# Reading a nanobody interface with a DUF4440 protein

The target is a bacterial DUF4440 domain-containing protein. Its site spans helices, strands and loops, mixing hydrophobic and charged side chains.

Target sequence: MDDKGEIVELALAWAEAIVSNDAAAIGAFMADEWVIVGPDGATSRADFLALVASGDLAHDAMHGIGDARVETYGATALYTARMLNSGHFRGQAFTADEWTTDVFVRRGTRWHCVLSHVTGAT

Starting nanobody: EVQLVESGGGLVQPGRSLTLSCAASGFTVSDGEVGWYRQAPGKQRELVAAIVMARQLYADSVKGRFTISRDNAKNSIYLQMNSLRPEDTALYYCAAEPLLGSDGNDYWGQGTQVTVSS

In silico complex, binder last:
Amino acid sequence: MDDKGEIVELALAWAEAIVSNDAAAIGAFMADEWVIVGPDGATSRADFLALVASGDLAHDAMHGIGDARVETYGATALYTARMLNSGHFRGQAFTADEWTTDVFVRRGTRWHCVLSHVTGAT
Amino acid sequence: EVQLVESGGGLVQPGRSLTLSCAASGFTVSDGEVGWYRQAPGKQRELVAAIVMARQLYADSVKGRFTISRDNAKNSIYLQMNSLRPEDTALYYCAAEPLLGSDGNDYWGQGTQVTVSS
């Protein structure tokens, strides 16, 4: 399997982990230095996983819309997809339609996400 | 002590816009999850919009019409409400949770009334 195929499989597996709402499973895809950046700033790996672990944030579904764009540059890969997702924040239902870019870095034999950048799709 | 004070509600015609403001004290709006909730007469309080993990999350009924924002310099949260409909009529509350992952103390304002009617 080439690197692009591996990144697509990794991104799909990570989305399934997110919908499982298992903080350890989700965290296995993320480098220690991972952050998510959006319109209102950045959130660290620890803060994100704490929200999942507490149950304050849960995802019920997460699907790509259309084709993902994957670009590889040696040990760095960019995965860009439009993601339709839904979940609950503190028990209240939400939906989100977002363009997401995940930056993966290969260290040794495994890829880990070091950065996710998110903007609203509309 | 944490206080959240909403303002900007009022009576407006359908199709018009309003901007709600929430001024926070005793809590830094960048330090936690913040959001807007609403309660119409005879209904349960529901999420309208929230900022969680730097993401903006919306109830499906307001997506594309409402925008949440945060101004860290003014320690304030805003809700821009466009294309208002009669079903948006409700008491709107600002809420904050200063600690990530805690289901402890949530802070709520007193609410500001929005009435959308001809």
């Amino acid at each position: 399997m080439d690197d692009k195929g591996e990144i697509v499989e990794l991104a799909l597996a990570w989305a399934e982990a997110i919908v499982s709402n298992d903080a350890a499973a989700i965290g296995a895809f993320m480098a220690d230095e991972w952050v998510i950046v959006g319109p209102d700033g950045a959130t660290s790996r620890a803060d994100f996983l704490a929200l999942v672990a507490s149950g304050d944030l849960a995802h019920d579904a997460m699907h790509g819309i259309g084709d993902a764009r994957v670009e590889t540059y040696g040990a760095t890969a960019l995965y860009t997809a439009r993601m339709l997702n839904s979940g609950h924040f503190r028990g209240q239902a939400f939906t989100a339609d977002e363009w997401t870019t995940d930056v993966f870095v290969r260290r040794g034999t495994r890829w880990h996400c070091v950065l996710s950048h998110v903007t609203g799709a509309t | 002590e944490v206080q959240l004070v909403e303002s900007g509600g009022g009576l407006v015609q359908p199709g018009r816009s309003l901007t709600l403001s929430c001024a926070a004290s005793g809590f830094t709006v960048s330090d936690g999850e913040v959001g807007w909730y609403r309660q119409a007469p005879g209904k349960q309080r529901e999420l309208v919009a929230a900022i969680v993990m730097a993401r903006q999350l919306y109830a499906d009924s307001v997506k594309g019409r409402f925008t949440i924002s945060r101004d860290n310099a003014k320690n304030s949260i805003y809700l821009q409400m466009n294309s208002l409909r009669p079903e948006d009529t409700a008491l709107y509350y600002c809420a904050a949770e200063p600690l990530l992952g805690s289901d402890g103390n949530d802070y709520w304002g007193q609410g500001t009334q929005v009435t959308v009617s001809s």

Numbering is sequential along each chain and follows no antibody scheme. All structures and effects on binding are computed, not measured. Each variant is compared with the template, the best design so far. Replaced residues always belong to the binder, whose recognition loops are CDR1, CDR2 and CDR3.

## L100F+G101I+S102R

Problem: In CDR3, Leu100 rests against the target's Asp47 and Leu51, while Gly101 and Ser102 have no stable partner. What do bulkier side chains do here?

Solution: They are predicted to be tolerated, and the template stays. None holds a lasting contact, suggesting that the leucine's packing contributes little in this setting.

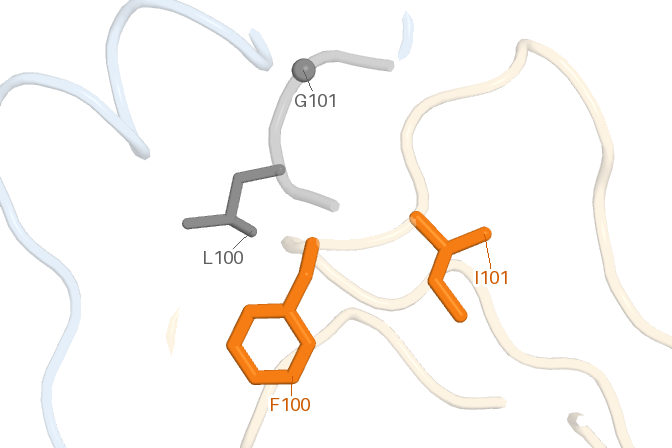
L100F and G101I, with the old binder overlaid on the new pose, old side chains gray, new ones orange, and no target residue (blue in other close-ups) near enough to draw. Only one of the repeated predictions is pictured each time, with dashes for its possible hydrogen bonds; the text follows the consensus of the predictions, so the two can differ.

## R55S+Q56F

Problem: In CDR2, Arg55 touches the target's Ile36, hydrogen-bonds to His59 and Asn85, and forms a salt bridge with Glu98. Gln56 meets the target's Pro39 and hydrogen-bonds to Asp40. How do serine and phenylalanine compare?

Solution: The predicted loss is large, and the binder cannot be placed reliably. Removing those polar bonds may be responsible, though neither replacement is isolated.

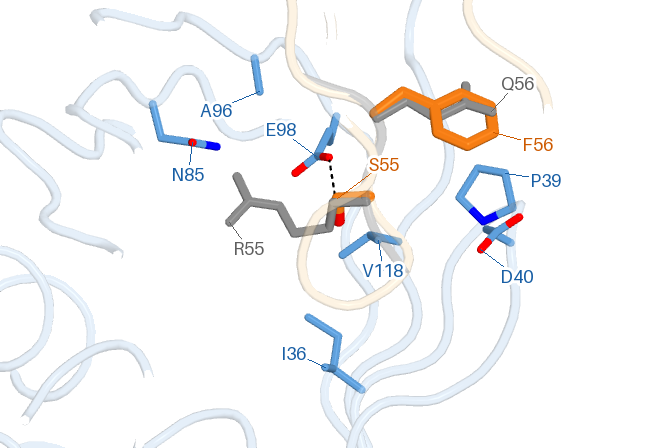
R55S+Q56F among target residues including Ile36, Pro39, Asp40 and Glu98.

## E33N+Q56R+G101R

Problem: Glu33 in CDR1 lies against the target's Leu51 and Phe89, Gln56 bonds to target Asp40, and Gly101 lacks a partner. What follows from making the binder more positive?

Solution: A predicted gain makes this the template. Asn33 retains target Phe89, and Arg101 finds no stable contact. Arg56 still meets target Pro39 and now forms a salt bridge with Asp40. That pairing plausibly helps, although all three replacements may suit this acidic target.

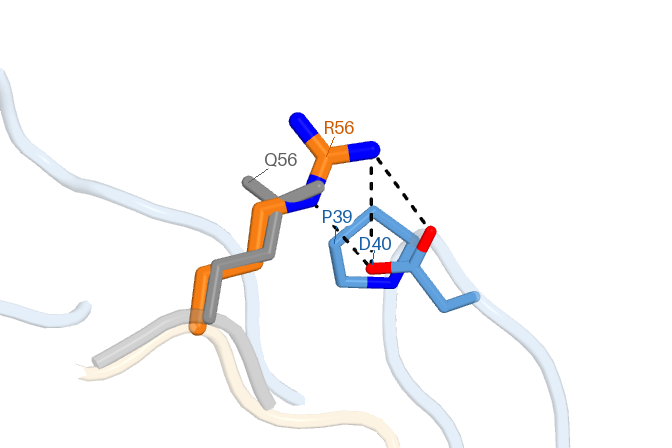
Q56R beside the target's Pro39 and Asp40.

## V52A+R55N+A59V

Problem: In CDR2, Val52 contacts target Phe89, Arg55 holds its polar network around target Glu98, and Ala59 grazes target Ala93. What if the first two shrink and the third grows?

Solution: The combination is predicted to be very damaging. No dependable pose emerges, so lost packing and a lost salt bridge are only possible causes.

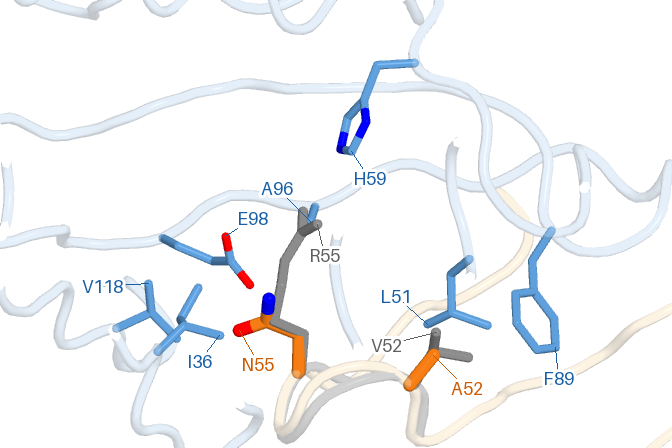
V52A and R55N with target residues including Ile36, His59, Phe89 and Glu98.

## A50F+D106Q

Problem: Ala50 in CDR2 has no persistent contact in this template, while Asp106 in CDR3 pairs with target Arg90. What comes of adding a ring and removing a charge?

Solution: The result is a predicted loss. Phe50 and the binder's Glu97 both gain packing against target Phe89, but Gln106 only brushes Arg90. The added packing may not repay the missing salt bridge, or the ring may fit awkwardly.

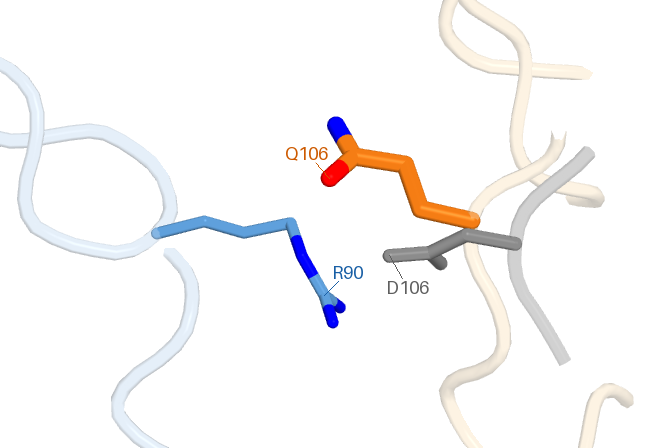
D106Q beside the target's Arg90.

## I51R+V52F

Problem: In CDR2, Ile51 leans on target Asp40 and Val52 on target Phe89. How do an opposite charge and an aromatic partner fare?

Solution: They bring a large predicted loss, with no trustworthy pose. Both pairings sound complementary, but the larger side chains may lack room.

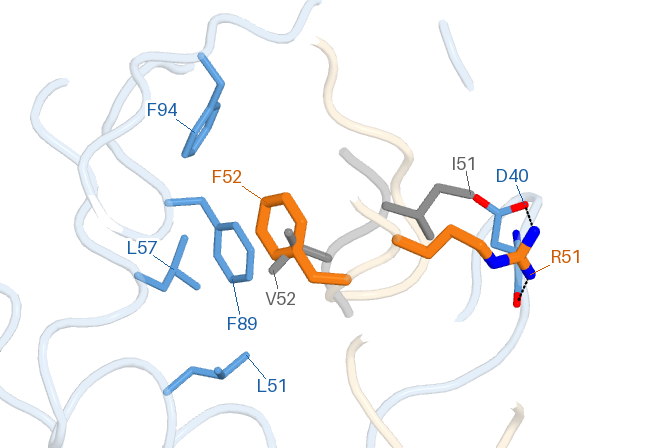
I51R+V52F with target residues including Asp40, Phe89 and Phe94.

## I51N

Problem: What if Ile51, against target Asp40, alone becomes a polar residue of similar size?

Solution: Asparagine is predicted to be tolerated, leaving the template unchanged. It keeps the packing and adds a hydrogen bond to Asp40, while the binder's Ala54 loses target Gly41. These effects may cancel.

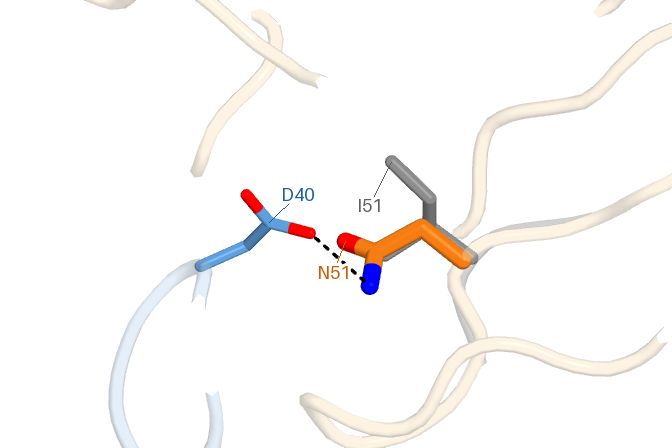
I51N beside the target's Asp40.

## V52L+A54H+R56I

Problem: In CDR2, Val52 touches target Phe89, Ala54 touches target Gly41, and Arg56 pairs with target Asp40. What happens when the first two grow and the third turns hydrophobic?

Solution: A large predicted loss follows, and the binder's placement is uncertain. Crowding and removal of the salt bridge could each contribute.

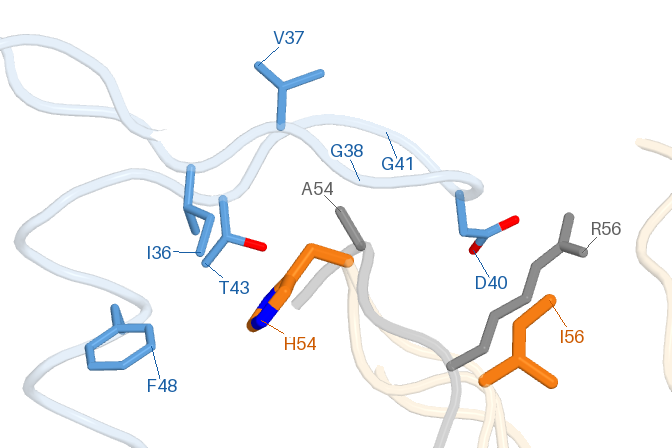
A54H and R56I with target residues including Ile36, Asp40, Gly41 and Thr43.

## L57F

Problem: The binder's Leu57, in CDR2, sits against target Phe94. How does an aromatic ring serve there?

Solution: This single replacement is predicted to be very damaging. Without a reliable pose the cause is unclear, but a rigid ring may not fit where leucine does.

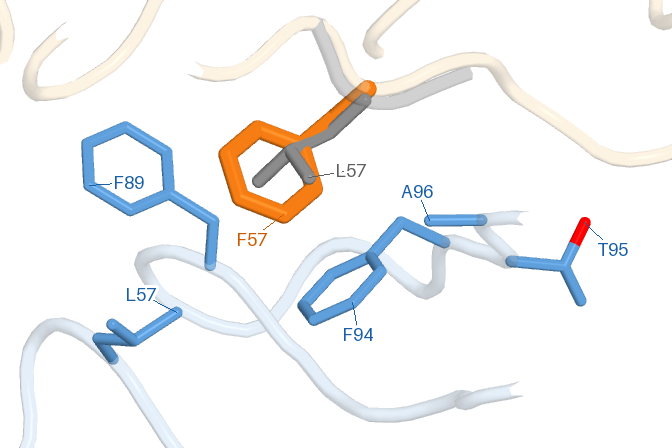
L57F with target residues including Leu57, Phe89 and Phe94.

## R55L

Problem: Arg55 touches the target's Ile36 and bonds to its His59, Asn85 and Glu98. What does a purely hydrophobic side chain do instead?

Solution: Leucine is predicted to be highly advantageous and enters the template. It only grazes the target's Ile36, Phe48 and Leu57. The binder's Ala54 shifts from target Gly41 to Ile36 and Ala42, while its Met53 trades target Phe48 and Leu57 for Asp47.

Burying arginine near hydrophobic residues may cost more than its bonds return. Serine and asparagine also removed the charge, but they are polar and came with other replacements.

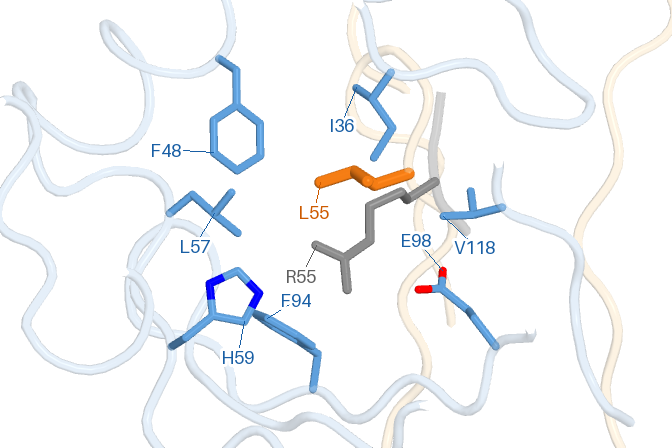
R55L with target residues including Ile36, Phe48, Leu57 and Glu98.

## R56S

Problem: Arg56 lies along target Pro39 and pairs with Asp40. What happens when this arginine gives way to serine?

Solution: The predicted loss is large. Ser56 scarcely reaches the target's Asp40 and Glu98. New contacts elsewhere, including a hydrogen bond from binder Asp60 to target Thr95, apparently cannot replace arginine's reach and charge.

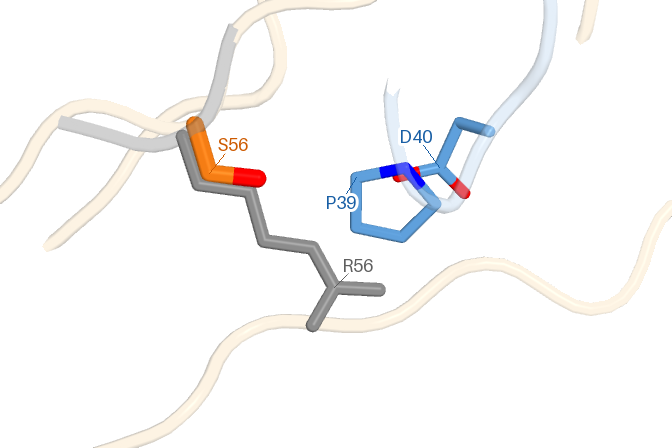
R56S beside the target's Pro39 and Asp40.

## T28D+E97S+D103G

Problem: Thr28 in CDR1 and Asp103 in CDR3 lack stable partners. Glu97 in CDR3 pairs with target Arg90 but sits near the like-charged target Asp56. What does redistributing these acids do?

Solution: It is predicted to be tolerated, and the template stands. Ser97 and the binder's backbone at 101, 103 and 104 hydrogen-bond to target Arg90, and Gly103 also bonds to target Asp56. These bonds may simply offset the salt bridges lost from binder positions 97 and 106.

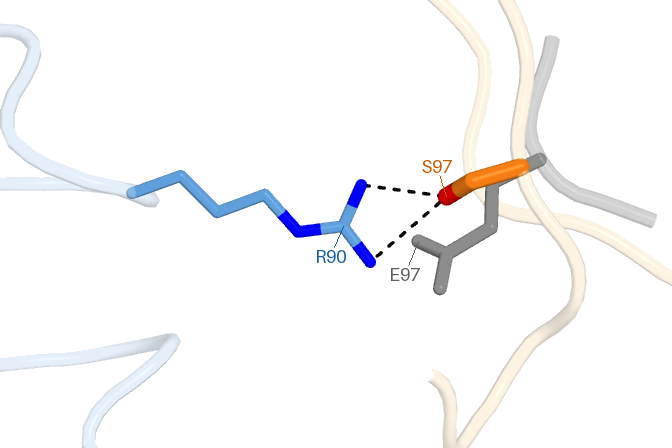
E97S beside the target's Arg90.

## Y58N

Problem: Tyr58 in CDR2 bonds to target Thr95, backbone to backbone. Does its side chain matter?

Solution: Asparagine is predicted to be damaging. The backbone bond survives, so the contacts do not explain the result.

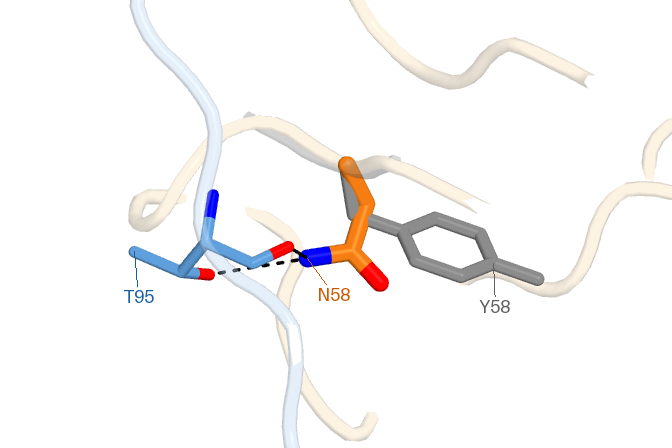
Y58N beside the target's Thr95.

## L55I+Y58R

Problem: Leu55 lightly touches the target's Ile36, Phe48 and Leu57, and Tyr58 bonds to target Thr95. How do isoleucine and arginine compare?

Solution: Together they give a large predicted loss. Ile55 packs against target Ile36 and Phe48, Arg58 keeps the backbone bond, and binder Ala54 moves from target Ile36 back to Gly41. Given Y58N, losing tyrosine probably contributes, but isoleucine's share is unknown.

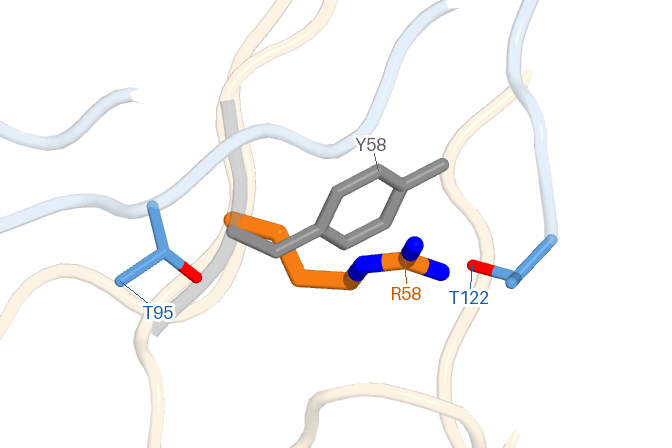
Y58R with the target's Thr95 and Thr122.

## G32R+E97G

Problem: Gly32 in CDR1 has no lasting contact, and Glu97 still pairs with target Arg90 close to Asp56. What if one gains a side chain and the other loses its own?

Solution: The pair is predicted to be advantageous and is carried forward. Neither new residue holds a contact, but the backbones of binder Pro98 and Leu99 now bond to target Arg90, and binder Leu100 meets target Ala50. Glycine may let CDR3 settle while removing repulsion, though Arg32's charge could also help.

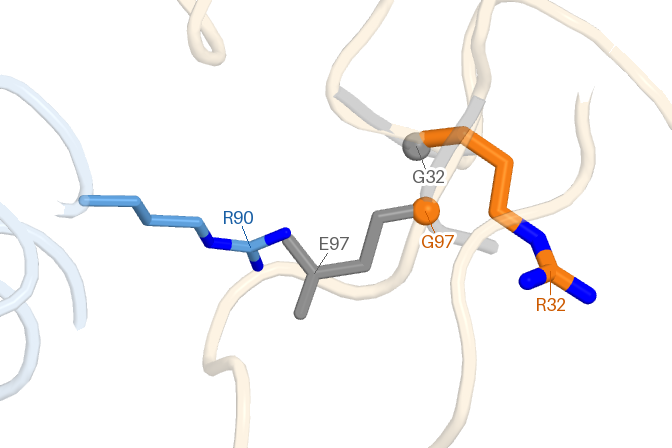
G32R+E97G with the target's Arg90.

## M53R+G97S+D103L

Problem: Met53 in CDR2 rests on target Thr43, while Gly97 and Asp103 in CDR3 have no steady partners. How does replacing all three turn out?

Solution: It is predicted to be very damaging and yields no convincing pose. A charge at methionine's packing position is one possible cause, and a reshaped CDR3 is another.

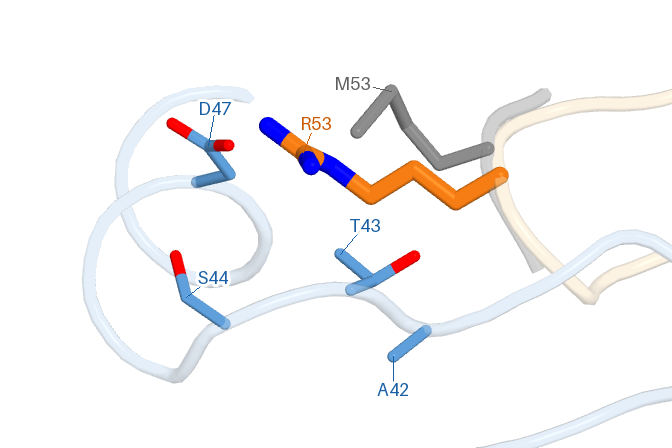
M53R, overlaid on the earlier design's pose, with the target's Ala42, Thr43, Ser44 and Asp47.

## What the predictions favor

The best design in the series carries G32R+E33N+R55L+Q56R+E97G+G101R, a large predicted gain over the start.

Final sequence: EVQLVESGGGLVQPGRSLTLSCAASGFTVSDRNVGWYRQAPGKQRELVAAIVMALRLYADSVKGRFTISRDNAKNSIYLQMNSLRPEDTALYYCAAGPLLRSDGNDYWGQGTQVTVSS

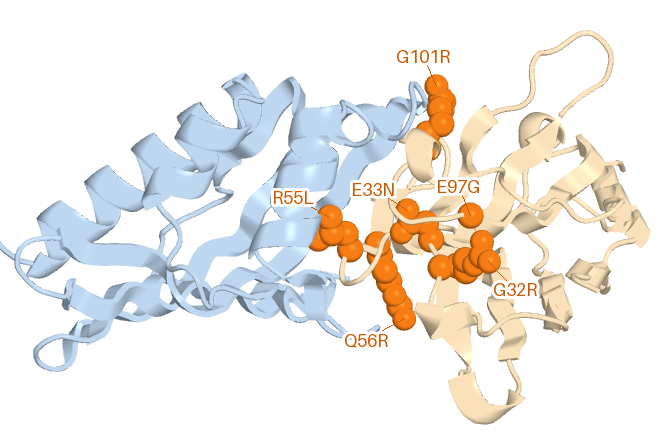
The final complex, with the target pale blue, the binder pale orange and side chains that differ from the start as orange spheres.

The predictions favor an interface carried by CDR2. Single replacements support leucine at 55 near target Ile36 and Phe48, arginine at 56 against target Asp40, leucine at 57 against target Phe94, and tyrosine at 58 beside target Thr95. Position 51 accepts isoleucine or asparagine. Combined replacements argue less firmly for keeping Val52, Met53 and Ala54 as nonpolar packing residues.

CDR3 appears more adaptable. Its favored form has glycine at 97, offers backbone hydrogen bonds and Asp106 to target Arg90, and lays Leu99 and Leu100 against target Leu51.

The predictions discourage extra aromatic bulk in CDR2, a short or uncharged replacement for Arg56, and arginine at 55, however well bonded it looks.